# Designing a minibinder for an Activator of Hsp90 ATPase homologue domain

The target was an Activator of Hsp90 ATPase homologue 1/2-like C-terminal domain-containing protein from Actinomycetota.

Target sequence: MTTPTGEIIRTGQGAALRFEREYAFPPDEVWSALTTPERAGRWLGELSVTGDTARLVLGDTPDEIAELRVVACDRPYRIEVLWTFPGAAPTHLLVTLAPAAADRTALVLVHTFPALEPAHLPGYGCGWQHYLDALGAHLAGAPLPDWADYYPALLEPWRALVPSGG

Starting minibinder: SEDFFESDEFIEYLAALKEGAEELKAAFAEKYGLDPDASFDELYAQVKDDEEKLKAYYYMMLAYLKYQ

This is the structural model for those sequences.
């Protein structure tokens, strides 16, 4: 991995990360990888679901535990989640899937941080880039990418993407 | 569709958006006796332990983001 594959966007007083990806699998298959705890455990982290809420222990940074609350879901095309790391204000995660060419899916991920300046997002950019590459590897049955190739390795390239004074 | 975005509370926040997203955030703060100039972090810190206020915070934040 040699360059960032997403973007940092200024949003009012906060910031967002945006990624676009294409996977060579139909939407139902990508959706299953995103939302089934056993599958998520292979590329993202340990996901424990209770009703509309979940707890996520991220695989490569296991001291980072996120509390998740589903606020909208239209399977297999759209999910919106309140994503809260302990000690910080809630953030908003949007993931959309659309059919692309036969047996392919276009994914868009937008993670909005209303309480953070864009300059604080590069590390999160490295993280999502790694996990979205890991999703592709999981779907293909390939070895997962190595976290060391993303963080801190891509941190300076991601900092160059910070808008306005970046 | 998700009950969250169709709840009466969320619809009331959407109706208040006519003045703008920052005014919506300030109105939320005033309703709960908080500083209308407070940041999202400051507002969250003061409501996170009260279930009713925290739910209202979620509705305000989601409405704010859709306005932007």
């Amino acid at each position: 991995m040699t360059t960032p594959t997403g973007e940092i966007i200024r949003t009012g007083q906060g910031a967002a990360l945006r990624f676009e990806r294409e996977y060579a699998f139909p939407p139902d298959e990508v959706w299953s990888a995103l939302t089934t705890p056993e599958r998520a455990g292979r590329w993202l982290g340990e996901l424990s679901v209770t009703g509309d809420t979940a707890r996520l222990v991220l695989g490569d940074t296991p001291d980072e535990i996120a509390e998740l609350r589903v606020v909208a879901c239209d399977r297999p095309y759209r999910i919106e989640v309140l994503w809260t790391f302990p000690g910080a204000a809630p953030t908003h995660l949007l993931v959309t899937l659309a059919p692309a060419a036969a047996d392919r899916t276009a994914l868009v991920l937008v993670h909005t941080f209303p309480a953070l300046e864009p300059a604080h997002l590069p590390g999160y950019g490295c993280g999502w880039q790694h996990y979205l590459d890991a999703l592709g590897a999981h779907l293909a049955g390939a070895p997962l990418p190595d976290w060391a190739d993303y963080y801190p390795a891509l941190l300076e390239p991601w900092r160059a993407l910070v808008p306005s004074g970046g | 569709s998700e009950d969250f975005f169709e709840s009466d509370e969320f619809i009331e926040y959407l109706a208040a958006l006519k003045e703008g997203a920052e005014e919506l955030k300030a109105a939320f703060a005033e309703k709960y006796g908080l500083d209308p100039d407070a940041s999202f972090d400051e507002l969250y810190a003061q409501v996170k332990d009260d279930e009713e206020k925290l739910k209202a915070y979620y509705y305000m934040m989601l409405a704010y983001l859709k306005y932007q």

Every structure and binding outcome described here was predicted by computer, and none was measured.

## Aromatic side chains at the interface

The first step changed the binder's tyrosine 58 to isoleucine, and predicted binding was much weaker. In helix 4, Tyr58 had rested against the target's Leu82 and Pro90, whereas the variant could not be placed reliably. Isoleucine is also hydrophobic, but probably lacks the reach and flat face to cover both residues.

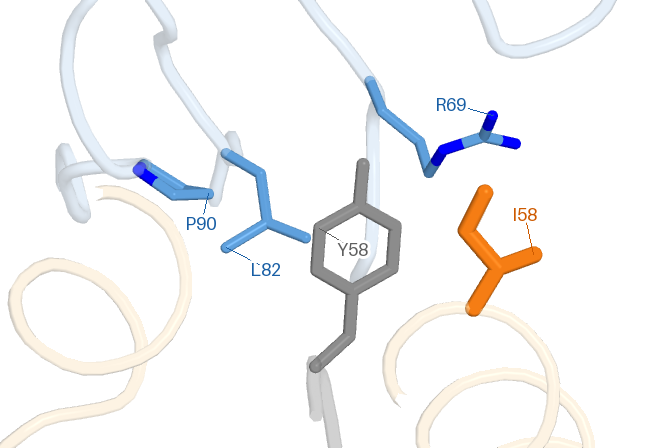
Tyrosine 58 to isoleucine, overlaid on the earlier pose near the target's Arg69, Leu82 and Pro90, with the old side chain gray, the new one orange and the target's residues blue. The close-ups each come from a single predicted structure, whose polar contacts are dashed; the text goes by what most predictions agree on, which may be fewer bonds.

Mutating phenylalanine 40 to tryptophan, in helix 3, was expected to reduce affinity sharply. Phe40 had lain against the target's Pro114, and tryptophan gave no dependable binding pose. Aromatic rings pair well with proline, but the larger double ring may not have fitted here.

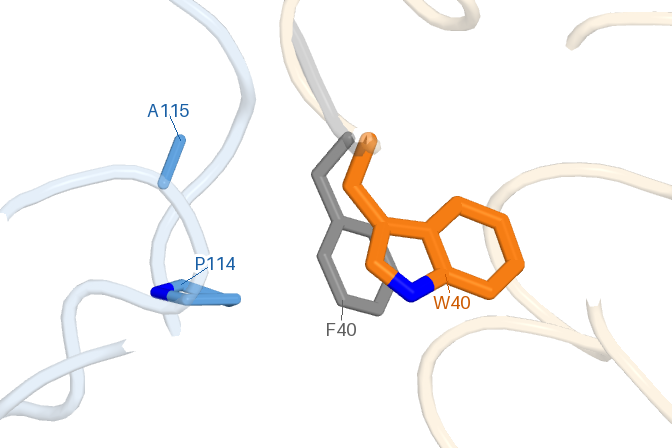
Phenylalanine 40 to tryptophan, overlaid on the earlier pose beside the target's Pro114 and Ala115.

Next came phenylalanine 4 to leucine, lysine 25 to tyrosine and tyrosine 44 to methionine, together expected to hurt binding badly. Phe4 had touched the target's Val71, Lys25 had grazed its Gln13, and Tyr44 had covered its Ala88, Ala89 and Pro90. The variant's position was uncertain. Losing two interface rings was a plausible cause, though no single mutation could be blamed.

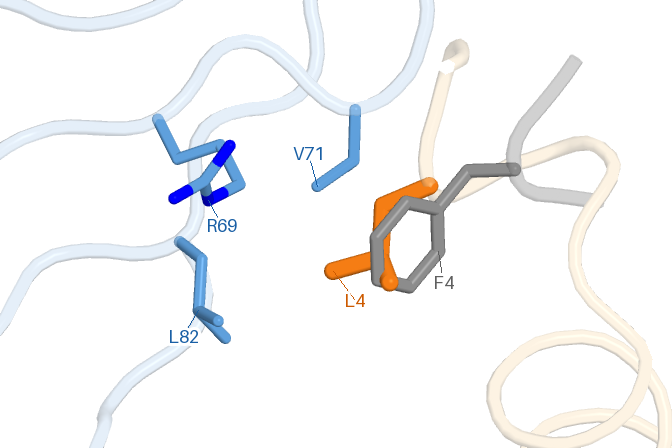
Phenylalanine 4 to leucine, with the target's Arg69, Val71 and Leu82.

## The N-terminal loop and helix 4

With glutamate 2 to isoleucine, phenylalanine 5 to leucine and leucine 65 to isoleucine, predicted binding was stronger, and this variant became the working design. Glu2 had touched the target's Val71 and Ala72 but sat near its like-charged Asp52. Ile2 lay along the target's Val70, Ala72 and Cys73, while Leu5 only brushed Val71 and Ala72 and lost the old ring's contact with Glu80.

In helix 4, Ile65 kept the target's His92 and Thr112 and added Pro114. The binder's Asp41 also reached the target's Ala115. Relief of charge repulsion may have contributed, but the three mutations shared the credit.

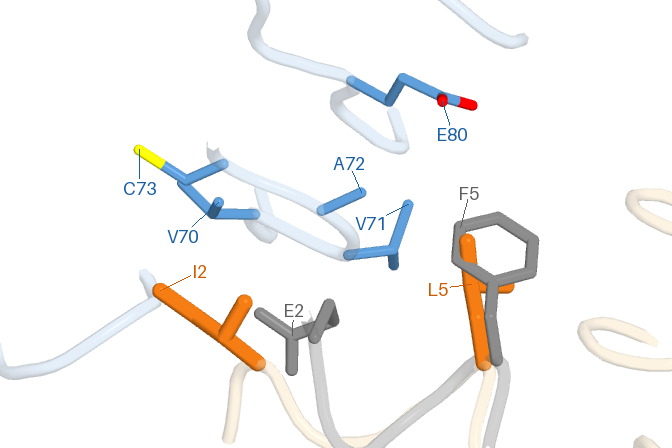
Glutamate 2 to isoleucine and phenylalanine 5 to leucine, with the target's Val70, Val71, Ala72, Cys73 and Glu80.

Alanine 63 to glutamate, isoleucine 65 to asparagine and lysine 66 to leucine were jointly expected to reduce affinity greatly. Ala63 had made no consistent contact, but Lys66, although near the target's positive Arg78, formed a salt bridge with its Glu80 in the working design. No trustworthy complex emerged, perhaps because leucine cannot make that bridge and polar asparagine is a poor substitute for Ile65.

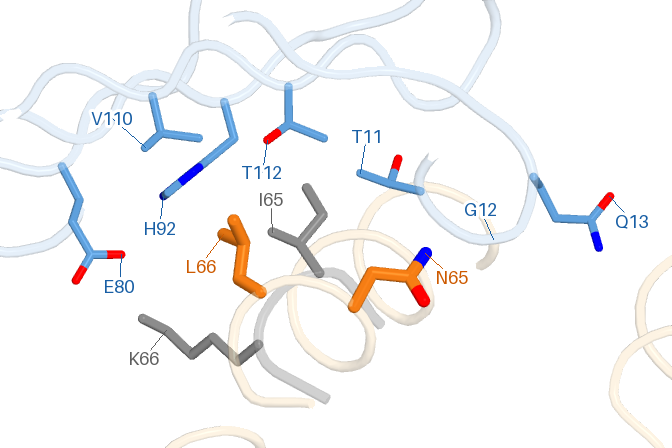
Isoleucine 65 to asparagine and lysine 66 to leucine, with the target's Thr11, Gly12, Gln13, Glu80, His92, Val110 and Thr112.

## Around the target's Gln13

The following step combined glutamate 22 to leucine, lysine 25 to aspartate and aspartate 41 to asparagine. Predicted binding was far weaker. In helix 2, Glu22 had hydrogen-bonded to the target's Gln13 and Lys25 had skimmed it, while Asp41 had met the target's Ala115. A leucine side chain cannot make that hydrogen bond, but without a credible pose the cause stayed open.

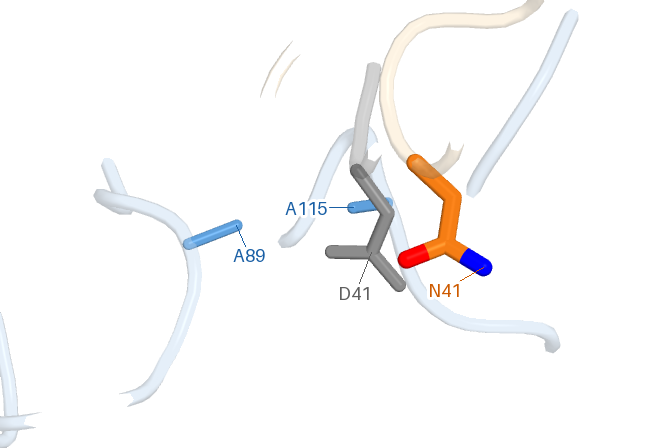
Aspartate 41 to asparagine, with the target's Ala89 and Ala115.

Glutamate 22 to aspartate, tyrosine 58 to histidine and tyrosine 64 to glutamine were also expected to hurt a great deal, and left the binder's placement unresolved. Aspartate might have been too short to reach the target's Gln13, and Tyr64 had only lightly touched that residue and Gly12. Histidine, like isoleucine earlier, may have been too small to replace Tyr58 over the target's Leu82 and Pro90.

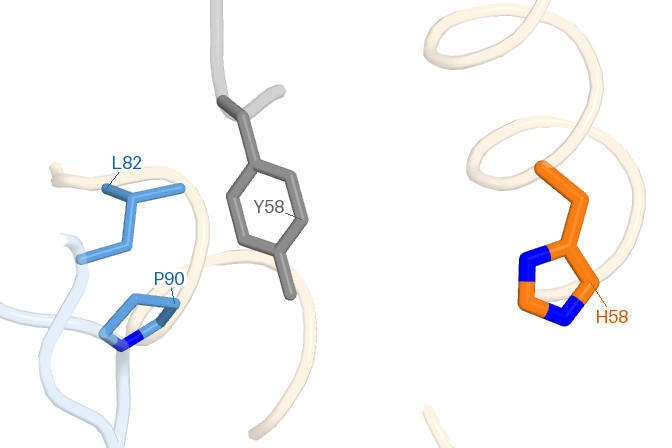
Tyrosine 58 to histidine, overlaid on the earlier pose beside the target's Leu82 and Pro90.

## The strand around the target's Val71

On its own, phenylalanine 4 to tryptophan was expected to enhance affinity, and it joined the working design. Where Phe4 had touched only the target's Val71, Trp4 spread across Arg69, Val71 and Leu82, and its backbone formed a hydrogen bond with the backbone of Val71. The binder's Ile2 lost contact with the target's Ala72. The broader ring seemed to suit this surface and may have held the binder's loop against the strand.

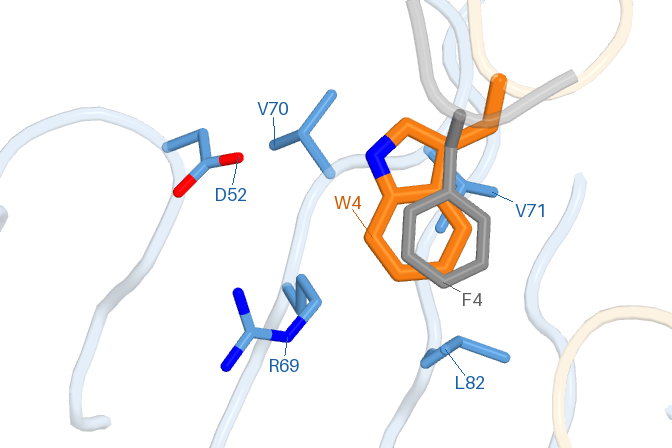
Phenylalanine 4 to tryptophan, with the target's Asp52, Arg69, Val70, Val71 and Leu82.

## The target's Pro90 and Pro114

Changing phenylalanine 40 to isoleucine made predicted binding much weaker. In the working design, Phe40 touched both Pro114 and Ala115 of the target, but Ile40 kept only Ala115. A new contact between the binder's Tyr58 and the target's Arg69 did not compensate. Taken with the tryptophan result, this suggested a site that suited phenylalanine's particular size and shape.

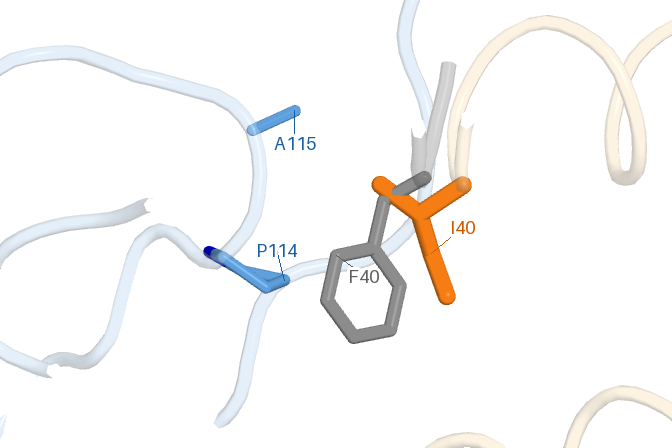
Phenylalanine 40 to isoleucine, with the target's Pro114 and Ala115.

Leucine 5 to isoleucine, tyrosine 57 to phenylalanine and methionine 61 to serine were together expected to cut affinity substantially. Ile5 still met the target's Ala72 and Phe57 its Pro90. Met61, however, had spanned the target's Pro90 and Pro114, and Ser61 held neither.

Nearby, the binder's Leu62 lost the target's Leu82 and His92, Phe40 traded Ala115 for Ala89, and Tyr58 gained Arg69. The gap left by the small, polar serine was the likeliest cause, although it was not tested alone.

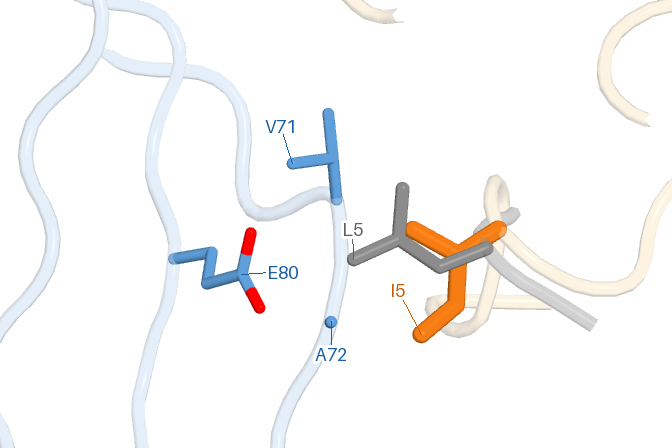
Leucine 5 to isoleucine, with the target's Val71, Ala72 and Glu80.

## The face of the target's sheet

For isoleucine 2 to aspartate, tryptophan 4 to phenylalanine and lysine 66 to aspartate, predicted binding was far weaker, with no settled pose. Ile2 had by then lain against the target's Asp52, Val70 and Val71. The new aspartates would put negative charge near the target's Asp52 and Glu80, which probably added to the cost of giving up Trp4's broad contact.

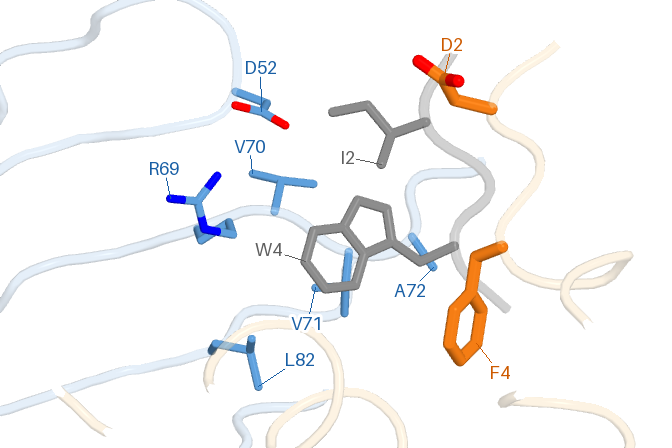
Tryptophan 4 to phenylalanine and isoleucine 2 to aspartate, overlaid on the earlier pose with the target's Asp52, Arg69, Val70, Val71, Ala72 and Leu82.

Another step brought leucine 5 to valine, tyrosine 44 to arginine and leucine 62 to phenylalanine, and was expected to hurt considerably. Leu5 had touched the target's Ala72, Tyr44 its Ala88 to Pro90 loop, and Leu62 its Val71, Leu82 and His92. The prediction offered no firm arrangement, but arginine's charge may have been ill suited to that nonpolar loop, and phenylalanine may have crowded the sheet.

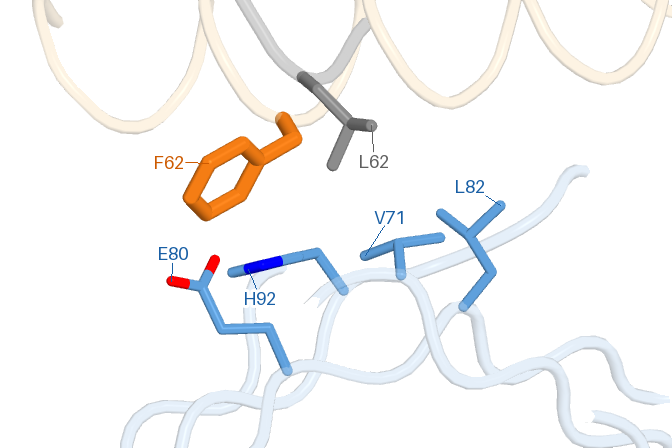
Leucine 62 to phenylalanine, overlaid on the earlier pose with the target's Val71, Glu80, Leu82 and His92.

Combining isoleucine 2 to aspartate, isoleucine 65 to asparagine and lysine 66 to arginine was expected to reduce affinity steeply. Again the binder could not be located with confidence. Arginine could in principle have kept the bridge to the target's Glu80, so suspicion fell more on the two lost isoleucines, whose nonpolar contacts had included the target's Val71 and Pro114.

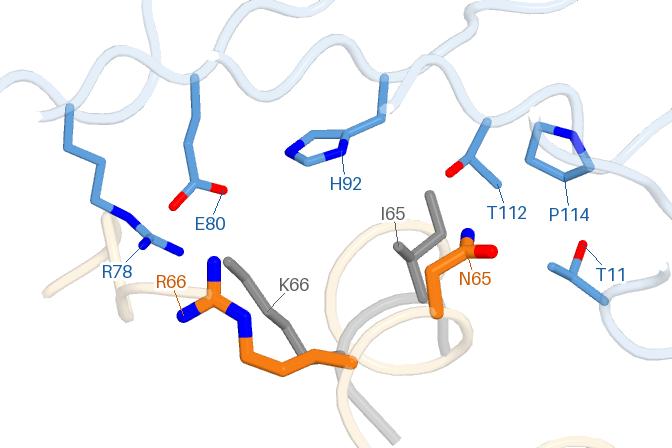
Isoleucine 65 to asparagine and lysine 66 to arginine, overlaid on the earlier pose with the target's Thr11, Arg78, Glu80, His92, Thr112 and Pro114.

After phenylalanine 40 to arginine, leucine 62 to methionine and tyrosine 64 to leucine, predicted binding was much weaker and the pose doubtful. Methionine preserved Leu62's hydrophobic character, and Tyr64 had been marginal to the interface. Removing Phe40 from the target's Pro114 and Ala115 seemed the stronger explanation, given the earlier single mutations there.

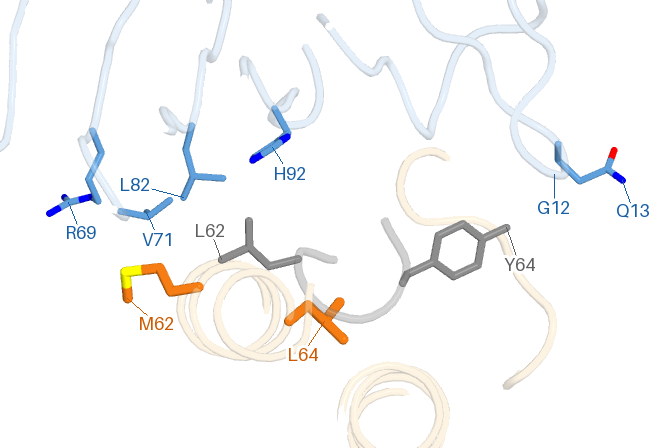
Leucine 62 to methionine and tyrosine 64 to leucine, overlaid on the earlier pose with the target's Gly12, Gln13, Arg69, Val71, Leu82 and His92.

## The chain ends and the middle of helix 4

Aspartate 3 to tyrosine, lysine 66 to methionine and glutamine 68 to glutamate were expected to hurt severely. Asp3 had only grazed the target's Val71, whereas Gln68 had hydrogen-bonded to the backbone of its Gly12. No reliable pose remained to inspect. Methionine cannot form Lys66's salt bridge, and glutamate lacks glutamine's side-chain hydrogen bond donor, so either loss could have mattered.

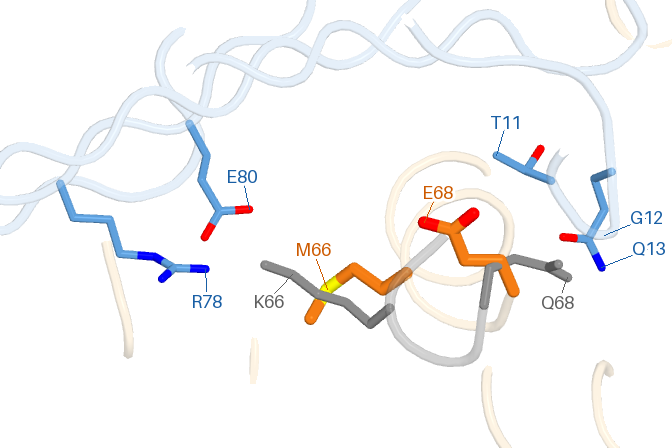
Glutamine 68 to glutamate and lysine 66 to methionine, with the target's Thr11, Gly12, Gln13, Arg78 and Glu80.

Predicted binding was also far weaker with isoleucine 2 to leucine, leucine 5 to glutamine and methionine 61 to alanine, which gave no clear binding mode. The first mutation was conservative, and the second would set a polar group by the target's Ala72. Alanine, like serine, was probably too short to span the target's Pro90 and Pro114, though its share could not be separated.

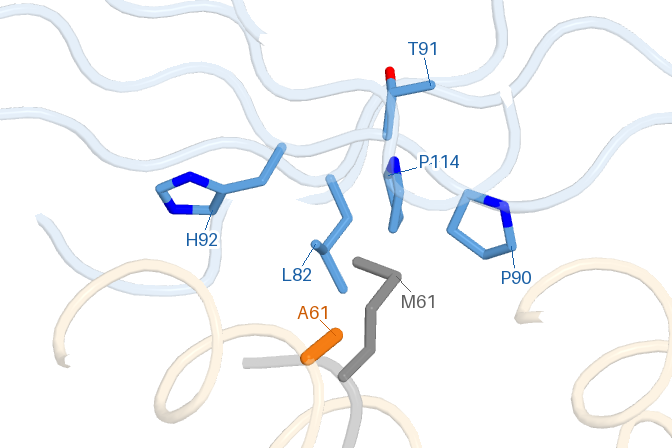
Methionine 61 to alanine, with the target's Leu82, Pro90, Thr91, His92 and Pro114.

Methionine 61 to proline, made alone, was expected to reduce affinity greatly, and no convincing complex was found. Proline lacks the reach Met61 had used to touch both target prolines, and it may also have distorted helix 4.

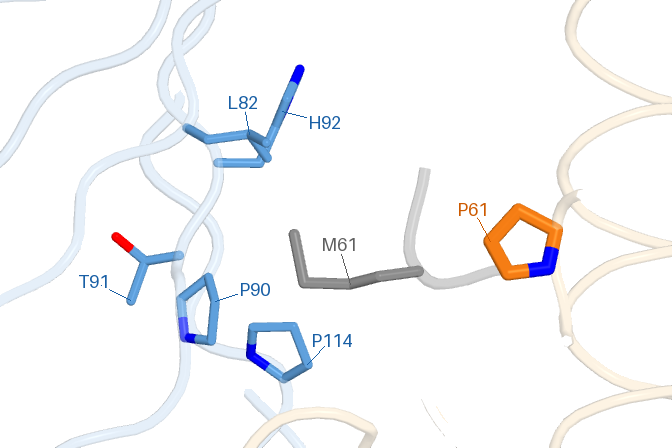
Methionine 61 to proline, overlaid on the earlier pose with the target's Leu82, Pro90, Thr91, His92 and Pro114.

## What the target wants from a binder

The best design carried glutamate 2 to isoleucine, phenylalanine 4 to tryptophan, phenylalanine 5 to leucine and leucine 65 to isoleucine. Its predicted binding was much stronger than the starting design's, and its interface was modelled with confidence.

Final minibinder: SIDWLESDEFIEYLAALKEGAEELKAAFAEKYGLDPDASFDELYAQVKDDEEKLKAYYYMMLAYIKYQ

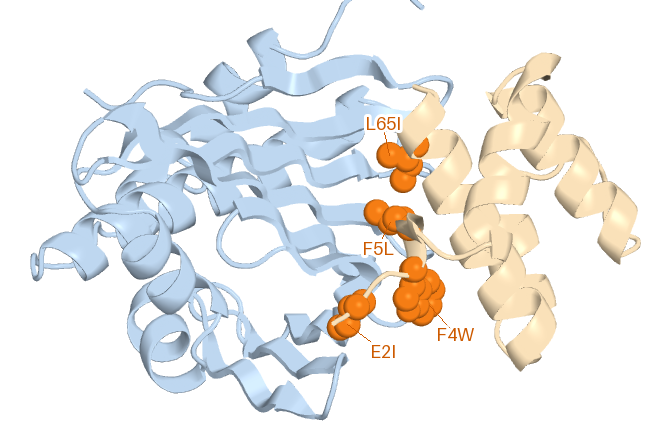
The final complex, with the target pale blue, the binder pale orange and the side chains that differ from the start as orange spheres.

The predictions favored a largely hydrophobic interface with closely fitted side chains. Single mutations gave the clearest evidence, supporting the binder's Trp4 over the target's Arg69, Val71 and Leu82, Phe40 against Pro114 and Ala115, Tyr58 across Leu82 and Pro90, and a long nonpolar Met61 between the two prolines.

Support for the rest came from combined mutations and modelled contacts. These favored aliphatic side chains at binder positions 2, 5, 62 and 65 along the target's strands, and aromatic rings at 44 and 57 beside its Pro90. The binder's Lys66 and Gln68 supplied polar links to the target's Glu80 and Gly12 backbone.

The predictions argued against negative charge near the target's Asp52 or Glu80, polar replacements for the hydrophobic contacts, and smaller side chains at binder positions 40, 58 and 61. Extra bulk was favored only where it appeared to fit: tryptophan was expected to help at position 4 and to hurt badly at position 40.